Nanobody variants against the Gelderlandvirus 10 kDa anti-sigma factor

Target, the 10 kDa anti-sigma factor from Gelderlandvirus: MTKFEVAREVVTIASLLIKFGRDDIVDKRDNFIAFINETMSGDKNWKRLNQSNFRKIISDLTVEEKGMLVEEFNEGFEDVYRHLTMHTNK

Starting nanobody (VHH): QVQLVESGGGLVQPGGSLRLSCAASGFTFSSSFMTWVRQAPGKGPEWIAVITNFGEALRTDSTKGRFTISRDNAKNTLYLQMTSLKPEDTALYYCAKITLGKGIKIYRGPGTQVTVSS

The site was mostly helical. Target residues I13, L16, L17, F20 and F35 formed a hydrophobic patch, bordered by polar residues including R8, E9, T12, R22, E38 and T39. In the starting binder, CDR1 residue F33 lay against target L16 and T39, CDR2 stretched from target F20 to T39, and CDR3 reached target R8, E9, T12 and L16. Framework residue W47 covered target L16, K19 and F20, with binder T60 also against F20. Numbering is sequential along each chain and follows no antibody scheme.

All structures and outcomes here were computed predictions of the interface, and none was measured in an experiment. Each step made substitutions in the template, meaning the best design up to that point.

Step 1, R59W in CDR2, left predicted binding about the same. The arginine had only grazed target F20, and the tryptophan did no more, so the large ring apparently found little to cover. The template kept R59.

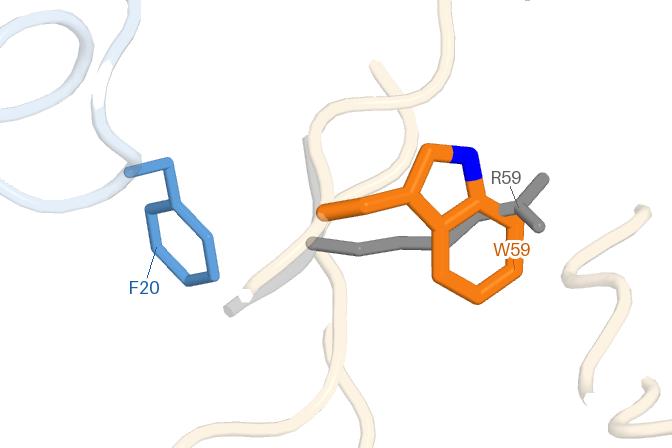
R59W beside target F20, with the old side chain in gray, the new one in orange and target residues in blue. Each close-up shows one of several predicted models, with close polar atoms joined by dashes; only those that persist from model to model count as bonds in the text.

Step 2 combined F54K/G101Y and gave a predicted loss. In CDR2, F54 had rested on target F35, E38 and T39, while in CDR3 the backbone of G101 had hydrogen-bonded to target R8 and E9. The variant could not be placed reliably on the target. Lysine may have been a poor substitute for aromatic packing, or tyrosine may have distorted the glycine's backbone, but the two effects were not separated.

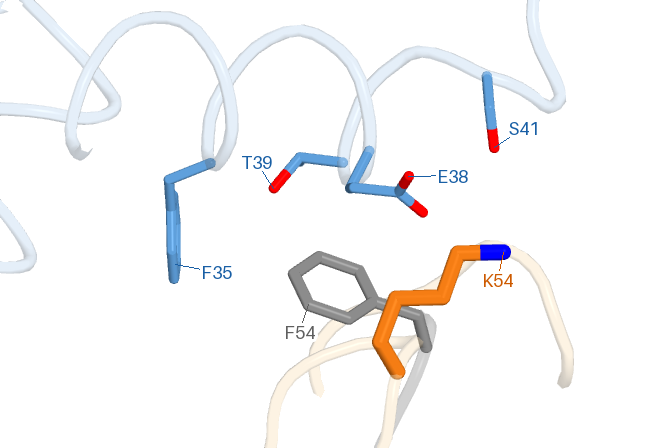
F54K with target F35, E38, T39 and S41.

In step 3, F33M/F54Y led to a predicted loss. Binder F33 had contacted target L16 and T39, and F54 the stretch from F35 to T39. One ring became a flexible chain and the other acquired a hydroxyl, which can be costly to bury. Either could have mattered, and the modelled complex was too uncertain to say which.

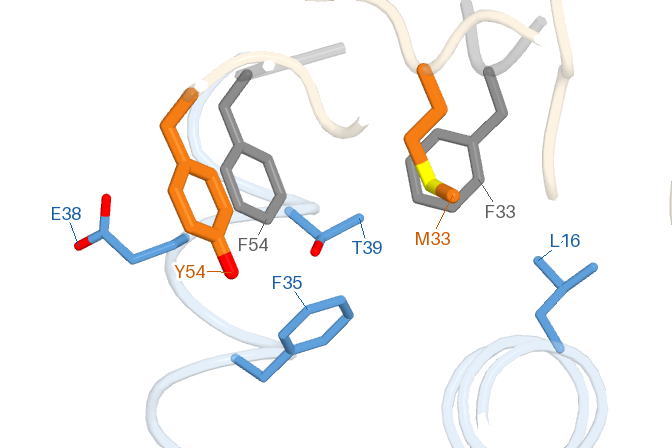
F33M/F54Y with target L16, F35, E38 and T39.

Step 4 made the single CDR2 substitution N53Q, a predicted loss. N53 had formed a hydrogen bond to the backbone of target T39, and the variant had no dependable binding mode. Glutamine carries the same amide one carbon further out, which suggested that this bond depended on the reach of the side chain.

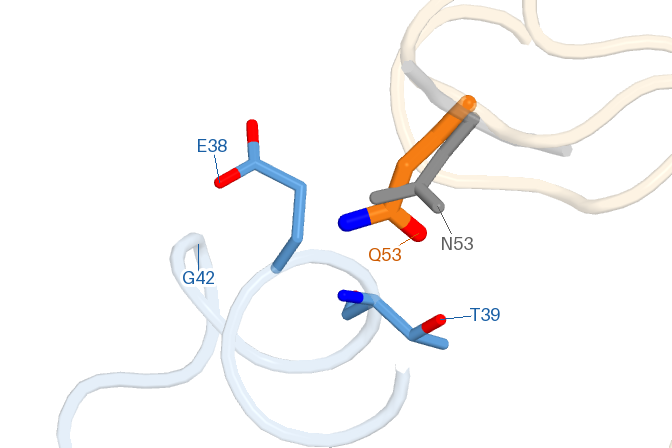
N53Q, laid onto the template's pose, with target E38, T39 and G42.

With L100Y in CDR3, step 5 was neutral in the prediction. Leucine had touched target T12, and tyrosine kept that contact while extending to E9. The added contact brought no evident benefit, perhaps because it fell on the polar rim of the site. L100 stayed.

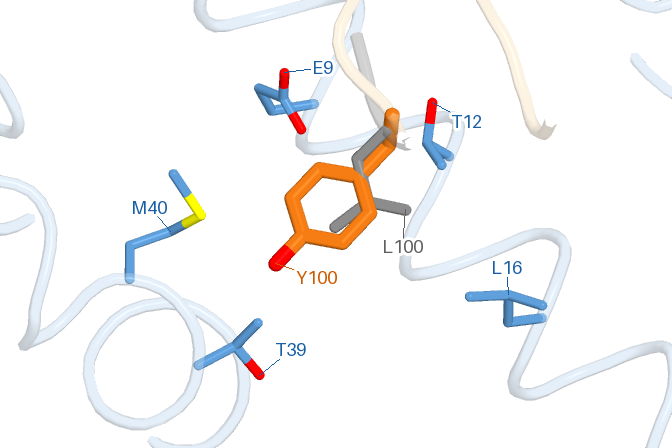
L100Y with target E9, T12, L16, T39 and M40.

Step 6, V50L/E56W in CDR2, made no appreciable difference to predicted binding. L50 sat against target F20 as valine had. W56 lay on target I25 and F35, where glutamate had only brushed R22 and F35, but binder L58 lost its contact with target L17. The new packing and the lost packing may have cancelled out, and neither substitution was kept.

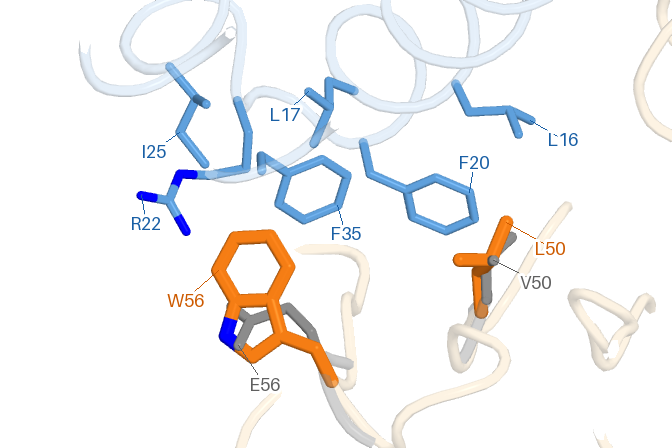
V50L/E56W with target L16, L17, F20, R22, I25 and F35.

Step 7 introduced F33W/N53S, and the result was a predicted loss. It enlarged the ring that had met target L16 and T39 and shortened the side chain that had bonded to the T39 backbone. With no trustworthy placement of the variant, this step alone could not assign the loss to either substitution.

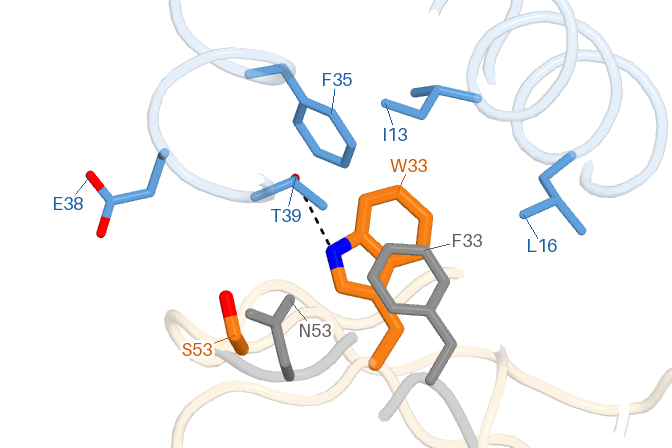
F33W/N53S with target I13, L16, F35, E38 and T39.

L58R, in step 8, produced a predicted loss. This CDR2 leucine had nestled against target L17 and F20, and the arginine variant's contacts could not be established. A likely reason was that a charged group sat poorly on a hydrophobic surface, particularly with target R22 nearby.

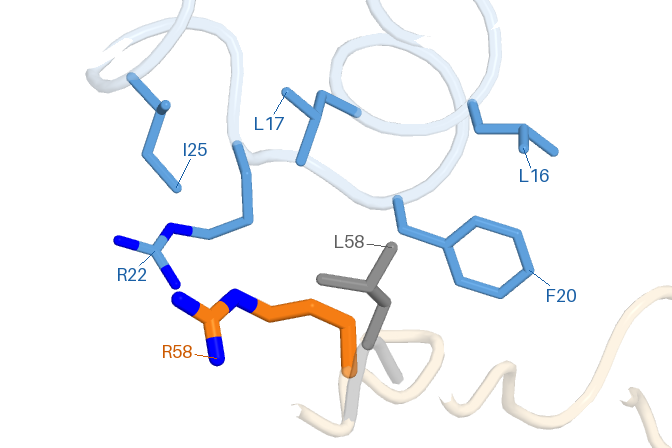
L58R, laid onto the template's pose, with target L16, L17, F20, R22 and I25.

Step 9 changed neighbouring CDR2 residues, T52S/N53S, for a predicted loss. T52 had made only glancing contact with target F35, whereas N53 had held the hydrogen bond to target T39. The variant's position was uncertain. Suspicion fell on N53S, which it shared with step 7, although removing the threonine's methyl group could have contributed.

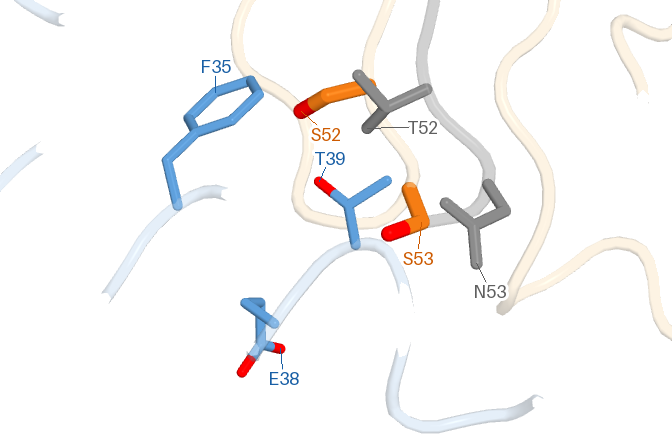
T52S/N53S with target F35, E38 and T39.

For step 10, F54L/I104V came out as a predicted loss. Both substitutions kept hydrophobic character but reduced size, one where F54 had covered target F35, E38 and T39, the other where CDR3 residue I104 had met target T12 and L16. No reliable complex emerged. Every variant that replaced F54 had fared worse, which hinted that its ring mattered, but each had also carried a second substitution.

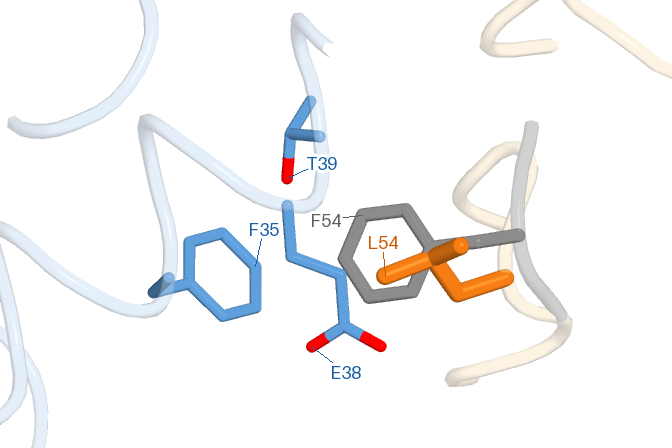
F54L with target F35, E38 and T39.

Step 11 tested N53S alone and returned a predicted loss. The variant had no well-defined placement, but serine was probably too short to reproduce the bond to the target T39 backbone. Since the longer glutamine had also lost, the position appeared to need asparagine's particular geometry. This substitution could by itself have accounted for steps 7 and 9.

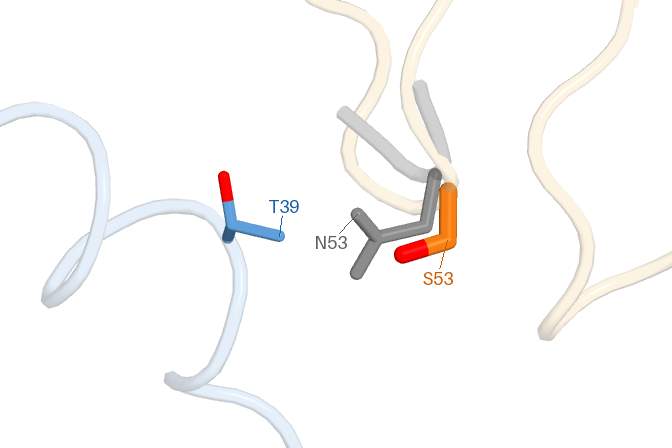
N53S with target T39.

Step 12 tested F33W alone and returned a predicted gain. Tryptophan kept the contacts with target L16 and T39 and extended to I13 and F35, while binder T52 also settled against F35. The larger indole seemed to fill the hydrophobic patch more completely. In hindsight, N53S had probably masked this benefit in step 7. The F33W variant became the template.

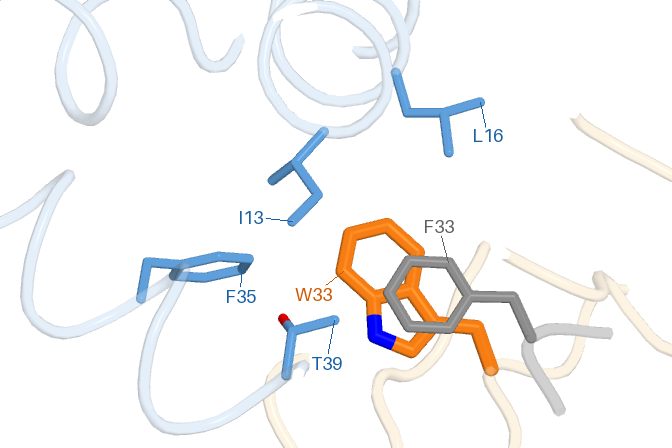
F33W with target I13, L16, F35 and T39.

In step 13, S31Q/K102E left the prediction essentially unchanged. In CDR1, Q31 leaned on target G42, which serine had hardly reached. In CDR3, K102 had lain along target R8, whereas E102 only skimmed R8 and E72, so reversing the charge produced no salt bridge with the arginine. Neither substitution was carried forward.

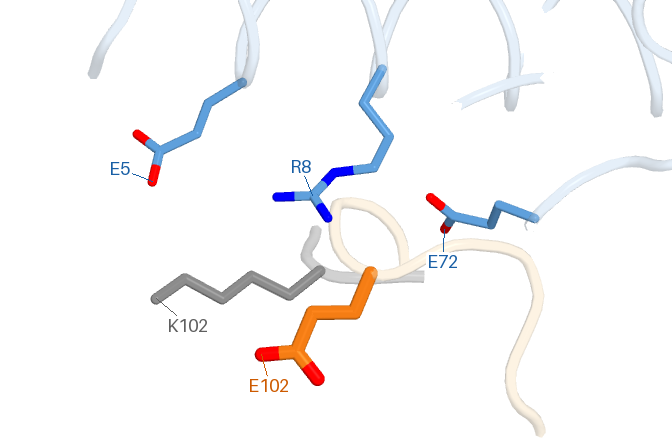
K102E with target E5, R8 and E72.

Step 14, A57I/I104G, brought a predicted gain. In CDR2, A57 had been in marginal contact with target R22, and I57 made no consistent contact with the target. Binder I104 had rested on target T12 and L16, while G104 barely reached T12. These contacts did not explain the gain. Glycine may have let CDR3 settle differently, but neither substitution was tested alone, and both entered the template.

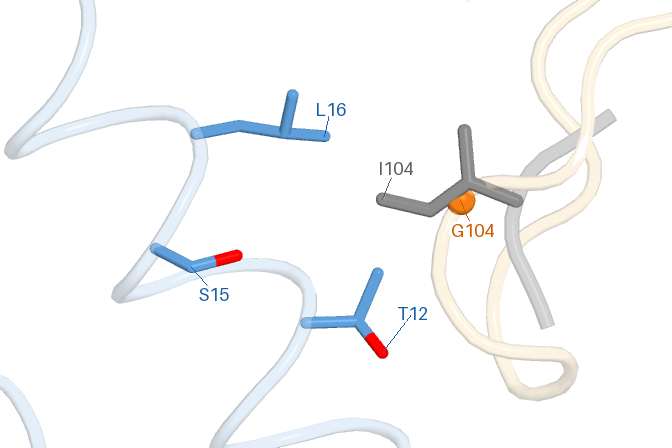
I104G with target T12, S15 and L16.

W33H/K102Y, in step 15, caused a large predicted loss. In the template, W33 had covered target I13, L16, F35 and T39 and by now also hydrogen-bonded to T39, while K102 only grazed target R8 and E72. The variant could not be positioned with any certainty. Putting a smaller, more polar histidine on the hydrophobic patch was the likelier cause, though a contribution from K102Y could not be excluded. The template stood.

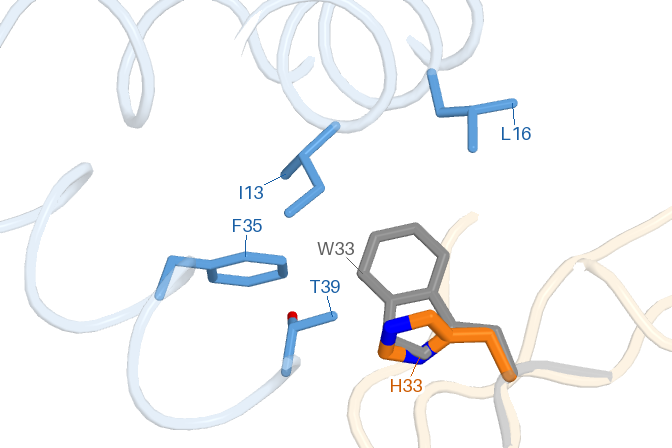
W33H, laid onto the template's pose, with target I13, L16, F35 and T39.

Step 16 placed T99I/G101N in CDR3 and yielded a predicted gain. Neither threonine nor isoleucine at position 99 made lasting contact with the target. The backbone of G101 had hydrogen-bonded to target R8 and E9, and that of N101 kept the bond to R8 only. The contacts offered no clear explanation, although a change in the loop's preferred shape was possible. The pair was adopted together.

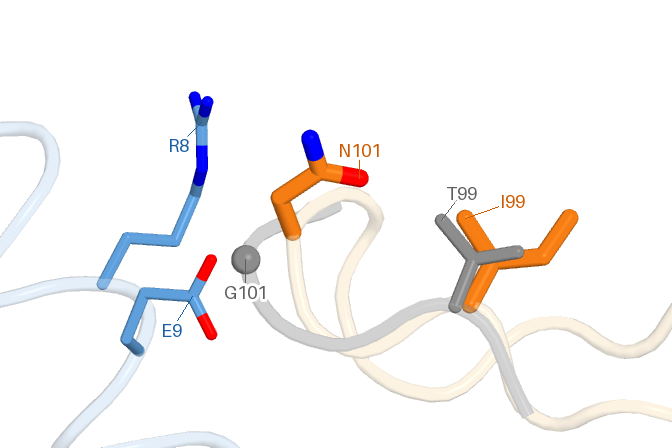
T99I/G101N with target R8 and E9.

The best design overall came from step 16 and carried F33W/A57I/T99I/G101N/I104G, a large predicted gain over the start. Its sequence was: QVQLVESGGGLVQPGGSLRLSCAASGFTFSSSWMTWVRQAPGKGPEWIAVITNFGEILRTDSTKGRFTISRDNAKNTLYLQMTSLKPEDTALYYCAKIILNKGGKIYRGPGTQVTVSS

Its interface was modelled with confidence. W33 and CDR2 occupied the hydrophobic patch, N53 hydrogen-bonded to the backbone of target E38 and T39, and E56 formed a salt bridge with target R22. CDR3 held the polar rim through its backbone, with L100 bonded to target T12, N101 to R8 and G103 to E72.

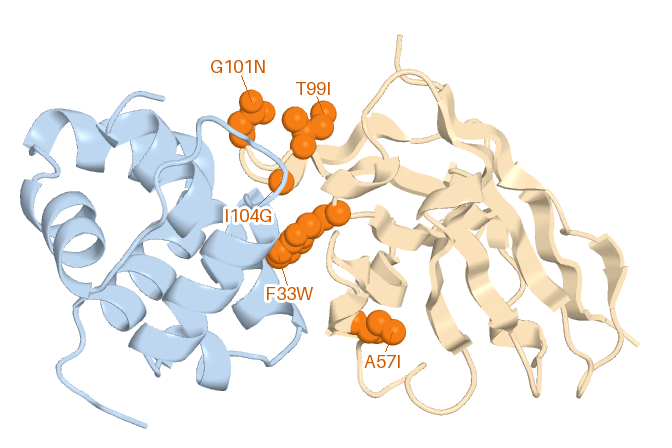
The whole final complex, with the target in pale blue, the binder in pale orange and the side chains that differ from the start as orange spheres.

For this target, the predictions favored a large aromatic at binder position 33, with tryptophan spanning target I13, L16, F35 and T39. They favored asparagine at 53 for bonding to the target backbone, and a hydrophobic residue at 58 against target L17 and F20. Phenylalanine at 54 also looked worth keeping, though that evidence came only from paired substitutions. Binder W47 and T60 helped cover target F20 but were never varied. In CDR3, the favored arrangement relied on backbone hydrogen bonds and needed no bulky side chain at 104. Extra bulk at 50, 56, 59 or 100 brought no predicted benefit in the variants tried. The changes the predictions argued against were lengthening or shortening N53, putting a positive charge at 58 and, probably, replacing the rings at 33 and 54 with smaller or more polar side chains.